# Fitting a nanobody to a sigma factor domain

The target is an RNA polymerase sigma factor 70 region 4 type 2 domain-containing protein from an unclassified Cellulosilyticum. The site is mostly helical, running from Gln15 to Met33 and taking in a second patch around Gln70, Ile73 and Gln74.

Target sequence: MSNIEQTLKNYPILQAEINRLKLELMRMDSEYMGITAIGADIKPSTSTNKVCSSVESECIHREEHKQYIQIMIQQKSLDLDIIDNALSVLTEEELQLITLRYFKKRKRDDVAELLEVSPRCVWSRTKDILNKLEPLIIM

Starting nanobody: EVQLVESGGGLVQPGGSLRLSCAASGGFSDEDVAGWFRQAPGKEREFVAAILIKNGETAYADSVKGRFTISADNSKNTAYLQMNSLKPEDTAVYYCAKLDSNLRPDWGQGTLVTVSS

This is the structural model for those sequences.
């Protein structure tokens, strides 16, 4: 399976990964900021570096973990945006074919039946679409 | 600048129901996550529920699963928390939160829910 085909097949998985990470980030704000808002809101800039307590260390670790998840979301979102931009150059018919073949993972013969064309026509049109998308996604 | 305003809190008997509302001044975009948190007196703030605006996928804390339902109505720029079968341990200040495309949380001021006979 070509690199472009694998990328398209993974598109729904990439969306699900981003969604899961966003929910995790939301949950982490509560879990890692478990210090109450009353008197437990610690700002590193208000203390001297000499006060390196276990509370300060825990806040630093929570912030690093949160930043890691944020970076992962940002990187995966960029990958998704690149694919979305490439898909925007497709006609409605072309996008329908890619959706059926790669996002819904339907077999070529099933797609041919749904679209009322030959399986060879599905193959030929798919090849033309992949050639169009590849330079926009796989640089 | 997003402002989140919670409403619907109050006093309710055990077994009762309440619906909390969270109005977002800029509304909710497809990239947003809306959520509810709560803080009981003397306890840490804890996660209650979240919803992905784009597809409606939800997550719940184990302690509220099956009793609470989070939803959103983008036409009204509002997220909701339907709380059923309320227990005294659900007594807390409930905070609405929003995670936007910049991955920065915004918090509301909170609404008090008291479950007592």
């Amino acid at each position: 399976m070509s690199n472009i085909e694998q990328t398209l097949k993974n598109y729904p998985i990439l969306q699900a990964e981003i969604n899961r990470l966003k929910l995790e980030l939301m949950r982490m704000d509560s879990e890692y900021m478990g210090i109450t808002a009353i008197g437990a809101d610690i700002k590193p800039s208000t203390s001297t570096n000499k006060v390196c307590s276990s509370v300060e260390s825990e806040c630093i670790h929570r912030e690093e973990h949160k930043q890691y998840i944020q970076i992962m979301i940002q990187q995966k979102s960029l990958d998704l945006d690149i694919i979305d931009n490439a898909l925007s150059v497709l006609t409605e018919e072309e996008l329908q074919l890619i959706t059926l073949r790669y996002f819904k993972k339907r077999k070529r013969d099933d797609v041919a039946e749904l679209l009322e064309v030959s399986p060879r026509c599905v193959w030929s049109r798919t090849k033309d679409i992949l050639n169009k998308l590849e330079p926009l996604i796989i640089m | 600048e997003v402002q989140l305003v919670e409403s619907g809190g109050g006093l309710v008997q055990p077994g009762g129901s309440l619906r909390l509302s969270c109005a977002a001044s800029g509304g909710f975009s497809d990239e947003d996550v809306a959520g509810w948190f709560r803080q009981a007196p003397g306890k840490e703030r804890e996660f209650v529920a979240a919803i992905l605006i784009k597809n409606g996928e939800t997550a719940y804390a184990d302690s509220v699963k099956g009793r609470f339902t989070i939803s959103a109505d983008n036409s009204k720029n509002t997220a909701y928390l339907q709380m059923n079968s309320l227990k005294p341990e659900d007594t807390a200040v409930y905070y609405c939160a929003k995670l936007d495309s910049n991955l920065r949380p915004d918090w509301g001021q909170g609404t008090l829910v008291t479950v007592s006979s």

Numbering is sequential along each chain rather than following an antibody scheme. All structures and binding effects here are computed, not measured. Each variant is compared with the reference, the best design so far, and every change is to the binder.

## 1. Positions 31 and 33

What's the verdict on alanine in place of Glu31 and isoleucine in place of Val33?

Result: Unfavorable, with weaker predicted binding. In the reference, these CDR1 residues meet the target's Lys22, Glu31 through a backbone hydrogen bond and Val33 by packing, which extends to Met26. The variant cannot be placed reliably, so the cause is unclear.

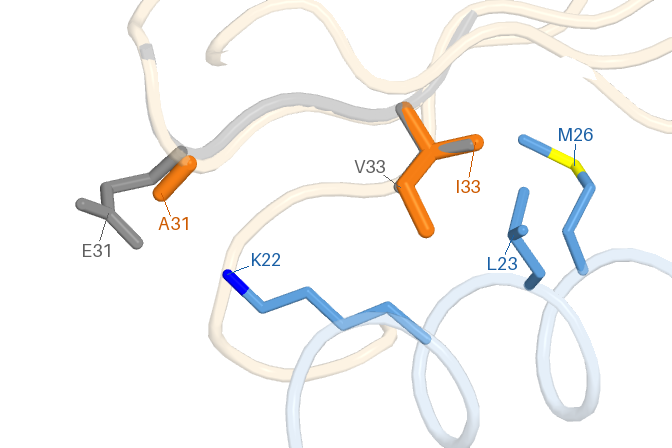
Ala31 and Ile33 overlaid on the earlier pose, with old side chains gray, new ones orange and target Lys22, Leu23 and Met26 blue. These views use one predicted model apiece and draw its polar contacts as dashes; some don't hold up in repeat predictions, and the text doesn't count them.

## 2. Positions 55 and 59

Suppose leucines stand in place of Asn55 and Ala59. What happens to binding?

Result: It likely improves, and this becomes the reference. Ala59 has no steady contact, whereas Leu59 reaches the target's Leu23 and Arg27, plausibly covering their hydrocarbon portions. Position 55 only grazes target Asn19 either way.

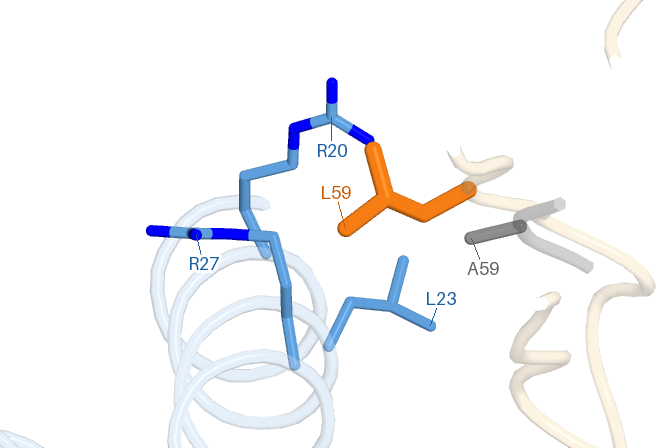
Leucine in place of Ala59, with target Arg20, Leu23 and Arg27.

## 3. Positions 50 and 99

Do tyrosine in place of Ala50 and glutamine in place of Leu99 make a stronger or weaker candidate?

Result: Far weaker, the prediction suggests. Ala50 rests on the target's Met26 and Leu99 on its Leu25, while the variant finds no dependable pose. Added bulk or added polarity could each disturb this greasy patch.

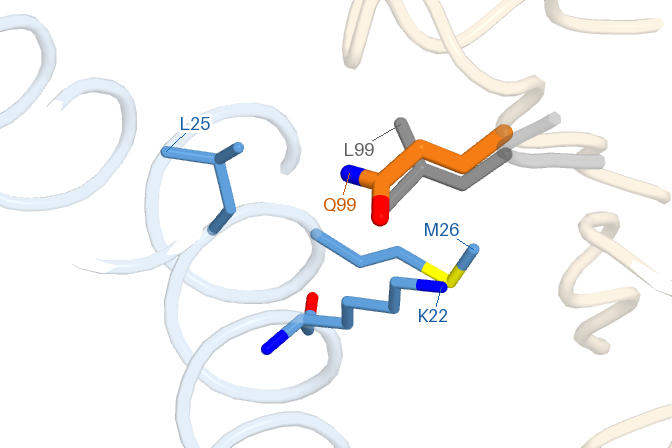
Glutamine in place of Leu99, with target Lys22, Leu25 and Met26.

## 4. Positions 52 and 103

Would you expect tryptophan in place of Leu52 and alanine in place of Leu103 to help?

Result: No, they should hinder engagement severely. Leu52 lies against the target's Asn19, and Leu103 bridges its Leu25, Gln70 and Ile73. No convincing pose emerges, perhaps because tryptophan crowds the helix or alanine cannot span that gap.

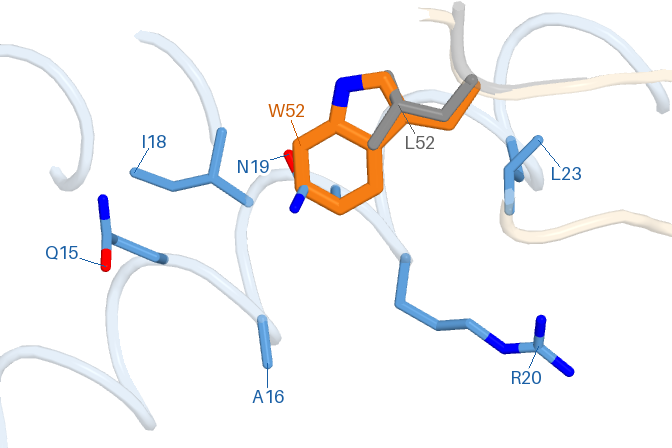
Tryptophan in place of Leu52, overlaid on the earlier pose near target Asn19 and Leu23.

## 5. Positions 97 and 105

Should glycine in place of Ala97 and threonine in place of Pro105 leave binding intact or change it?

Result: Change it, for the better in the model, and both carry forward. Pro105 only rests against the target's Asp29, while Thr105 adds a hydrogen bond to it and touches Met26. Gly97 largely withdraws from Met26, possibly making room for the binder's Trp107, which now contacts it.

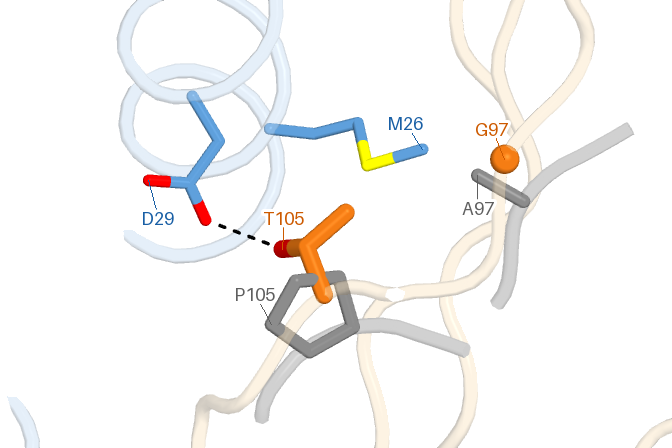
Thr105 and Gly97, with target Met26 and Asp29.

## 6. Positions 51 and 97

What's the verdict on lysine in place of Ile51 and alanine in place of Gly97?

Result: Unfavorable, with binding predicted to weaken. Position 51 merely brushes the target's Leu23 either way. Ala97 regains target Met26, but the binder's Thr105 and Trp107 lose their packing there. Even a methyl group may obstruct these neighbors, though the lysine could also be responsible.

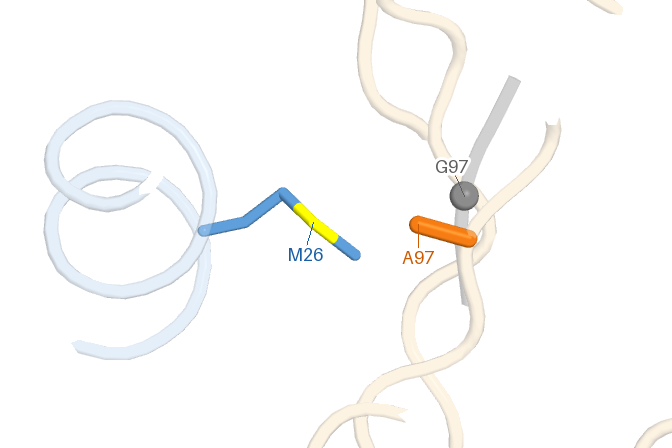
Alanine in place of Gly97, with target Met26.

## 7. Positions 59 and 103

Suppose isoleucines stand in place of Leu59 and Leu103. What happens?

Result: Binding probably weakens. Ile59 keeps the target's Leu23 but loses Arg27. Ile103 keeps packing against target Gln70 and Ile73, but loses Leu25, Gln74 and a backbone hydrogen bond to Gln70. Branching closer to the backbone seems to cost reach.

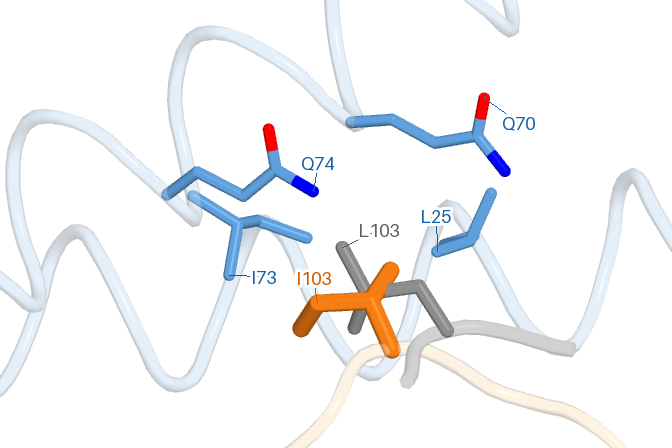
Isoleucine in place of Leu103, with target Leu25, Gln70, Ile73 and Gln74.

## 8. Positions 52 and 99

Do threonine in place of Leu52 and isoleucine in place of Leu99 make a stronger or weaker candidate?

Result: Stronger, by prediction, and this is the new reference. Thr52 retains the target's Asn19 and Leu23, and Ile99 its Leu25 and Met26. Both give up target Lys22, so the contacts do not explain the gain.

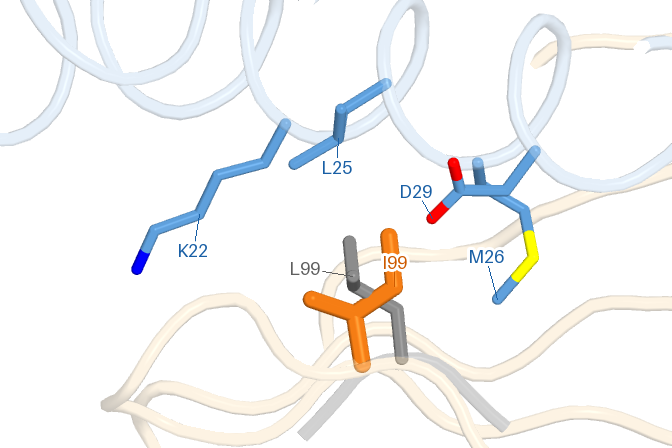
Isoleucine in place of Leu99, with target Lys22, Leu25, Met26 and Asp29.

## 9. Positions 99 and 105

Would you expect phenylalanine in place of Ile99 and glycine in place of Thr105 to help?

Result: No, they should hinder engagement greatly. Phe99 keeps the target's Leu25 and Met26 and extends to Asp29, but Gly105 loses threonine's packing and hydrogen bond there. The binder's Trp107 bonds to Asp29 instead, apparently without making up for the changes.

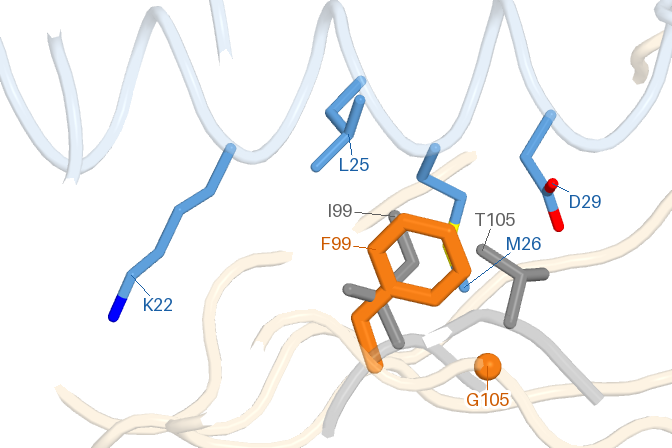
Phe99 and Gly105, with target Lys22, Leu25, Met26 and Asp29.

## 10. Positions 54 and 103

Should glycines in place of Lys54 and Leu103 leave binding intact or change it?

Result: Change it, much for the worse in the model. Position 54 loses only a glancing contact with the target's Gln15. Gly103 makes a backbone hydrogen bond to target Gln70 but loses leucine's packing on Leu25, Gln70, Ile73 and Gln74, the likelier cause.

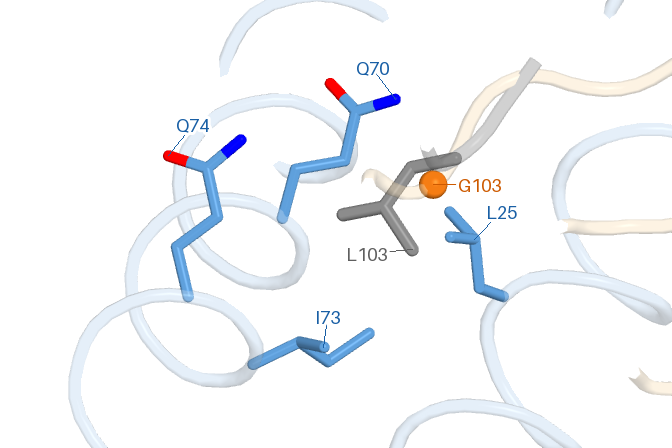
Glycine in place of Leu103, with target Leu25, Gln70, Ile73 and Gln74.

## 11. Positions 55 and 56

What's the verdict on asparagine in place of Leu55 and proline in place of Gly56?

Result: Favorable, with stronger predicted binding, and both join the reference. Where Leu55 only skims the target's Asn19, the restored Asn55 and neighboring Lys54 make backbone hydrogen bonds to it. Position 56 has no steady contact either way, but proline may stiffen CDR2 in a helpful shape.

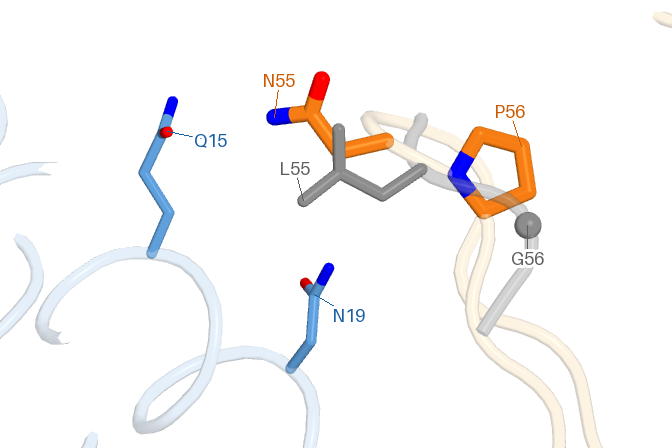
Asn55 and Pro56, with target Gln15 and Asn19.

## 12. Positions 57 and 59

Suppose serine stands in place of Glu57 and methionine in place of Leu59. What happens?

Result: Probably little change in binding, so the reference stays. Ser57 still meets the target's Asn19, and flexible, nonpolar Met59 covers Leu23 and Arg27 as leucine does.

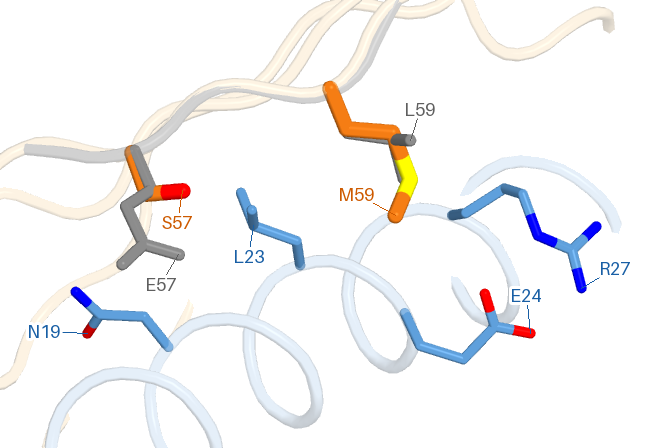
Met59 and Ser57 with target Asn19, Leu23, Glu24 and Arg27, the old binder overlaid on the new pose.

## 13. Positions 50 and 57

Do aspartate in place of Ala50 and leucine in place of Glu57 make a stronger or weaker candidate?

Result: Much weaker, it is predicted. The pose shifts, with position 50 leaving the target's Met26 and position 57 moving from Asn19 to Ala16. A charge probably sits poorly in alanine's nonpolar niche.

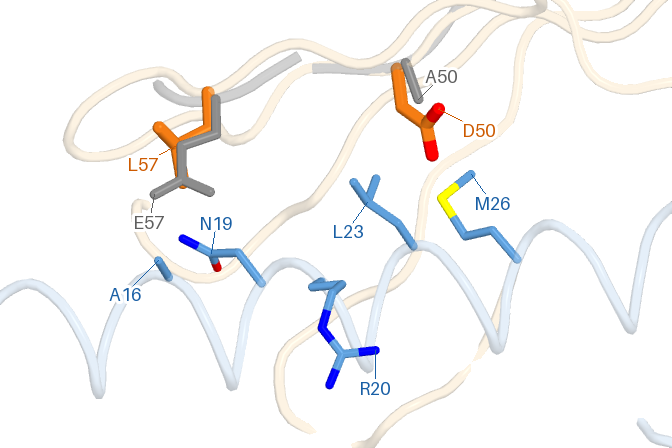
Leu57 and Asp50, with target Ala16, Asn19, Arg20, Leu23 and Met26.

## 14. Positions 31 and 99

Would you expect aspartate in place of Glu31 and leucine in place of Ile99 to help?

Result: No, predicted engagement seems unaffected, and the reference stands. Asp31 preserves the backbone hydrogen bond to the target's Lys22. Leu99 keeps target Leu25 and trades Met26 for Lys22, while the binder's Thr105 picks up Met26.

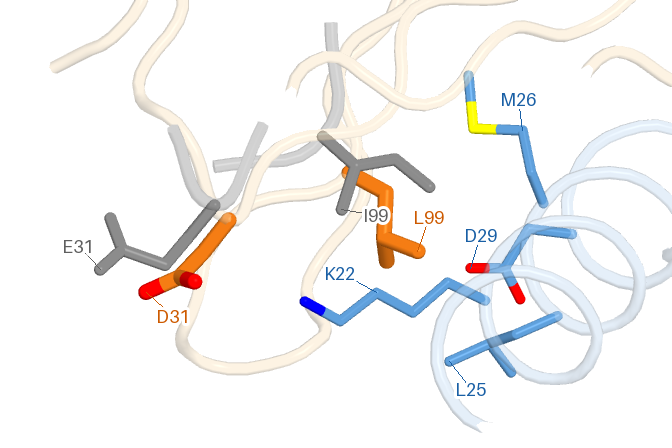
Leu99 and Asp31, with target Lys22, Leu25, Met26 and Asp29.

## 15. Positions 59 and 99

Should alanine in place of Leu59 and leucine in place of Ile99 leave binding intact or change it?

Result: Leave it intact, by prediction, so neither is adopted. Leu99 makes the same trade again. Ala59 loses the target's Arg27 and hardly reaches Leu23, suggesting that this packing matters less here than variant 2 implies.

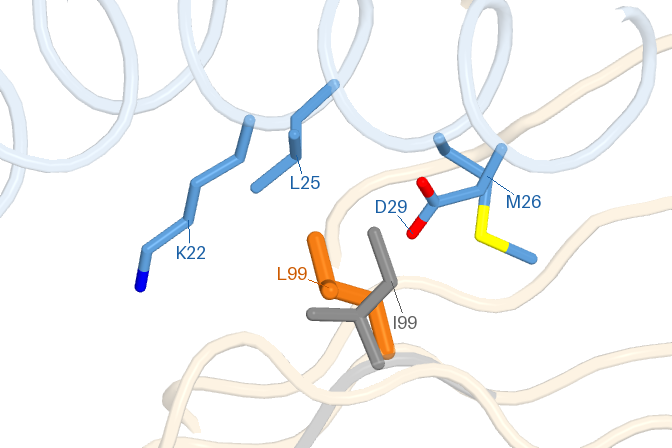
Leucine in place of Ile99, with target Lys22, Leu25, Met26 and Asp29.

## 16. Positions 33 and 59

What's the verdict on threonine in place of Val33 and phenylalanine in place of Leu59?

Result: Very unfavorable, with far weaker predicted binding. Thr33 loosens valine's hold on the target's Lys22 and Met26, while Phe59 trades Arg27 for Asn19. The pose moves and the binder's Glu31 loses its hydrogen bond. Either the hydroxyl or the ring could be responsible.

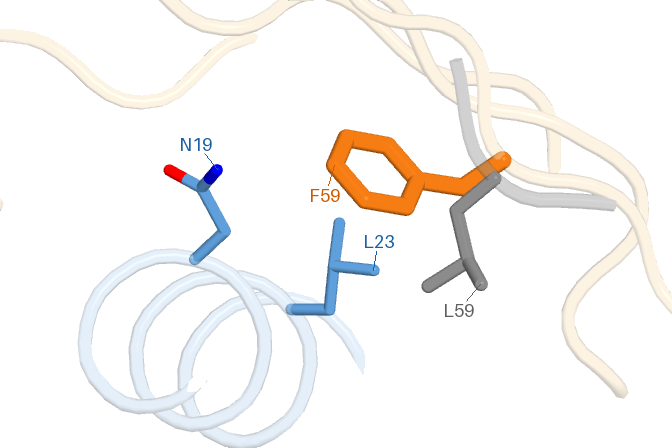
Phenylalanine in place of Leu59 with target Asn19 and Leu23, the old binder overlaid on the new pose.

## 17. Positions 58 and 103

Suppose tyrosine stands in place of Thr58 and lysine in place of Leu103. What happens?

Result: Binding probably weakens. Position 58 stays marginal near the target's Leu23. Lys103 keeps target Leu25 and Ile73 but loses Gln70 and Gln74, so its slender, charged chain appears to fill the space less well.

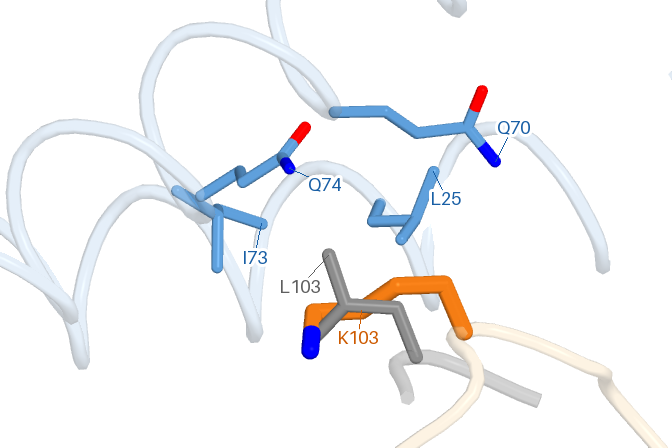
Lysine in place of Leu103, with target Leu25, Gln70, Ile73 and Gln74.

## 18. Positions 50 and 97

Do methionine in place of Ala50 and phenylalanine in place of Gly97 make a stronger or weaker candidate?

Result: Far weaker, the model suggests. Both small residues sit beside the target's Met26, and the variant yields no reliable pose. Crowding is a plausible reason.

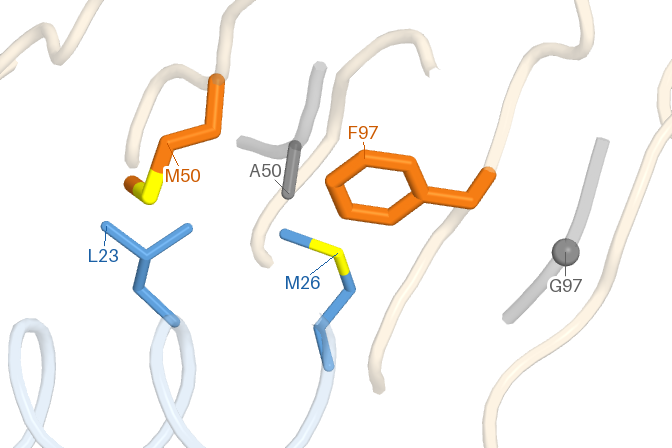
Met50 and Phe97, with target Leu23 and Met26.

## What this target wants

Variant 11 is the best overall, predicted to bind far better than the start, with a confidently modelled interface. It carries Thr52, Pro56, Leu59, Gly97, Ile99 and Thr105.

Final sequence: EVQLVESGGGLVQPGGSLRLSCAASGGFSDEDVAGWFRQAPGKEREFVAAITIKNPETLYADSVKGRFTISADNSKNTAYLQMNSLKPEDTAVYYCGKIDSNLRTDWGQGTLVTVSS

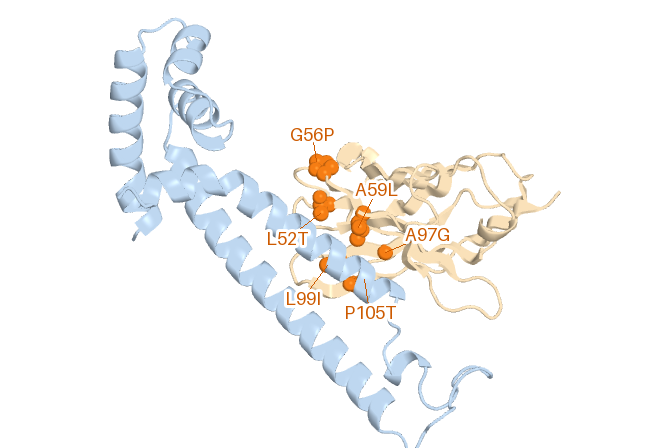
The final complex, with the target pale blue, the binder pale orange and side chains that differ from the start as orange spheres.

The predictions favor a snug nonpolar surround for the target's Met26: binder Val33, Trp107, isoleucine or leucine at 99, and small residues at 50 and 97. They also favor leucine at 103, bridging target Leu25 and the Gln70 patch. Binder Phe37, Arg45 and Phe47 extend the interface around target Ser30.

Polar partners suit the ends of the site. The binder's Thr105 hydrogen-bonds to target Asp29, while its Thr52 and the backbone at 54 and 55 bond to target Asn19. Position 59 tolerates leucine, methionine or alanine.

Since changes come in pairs, individual blame is uncertain. Still, the predictions argue against bulk or charge at 50, enlarging 97, replacing Val33 or Leu103, stripping the side chain from 105, and aromatic rings at 52, 59 or 99.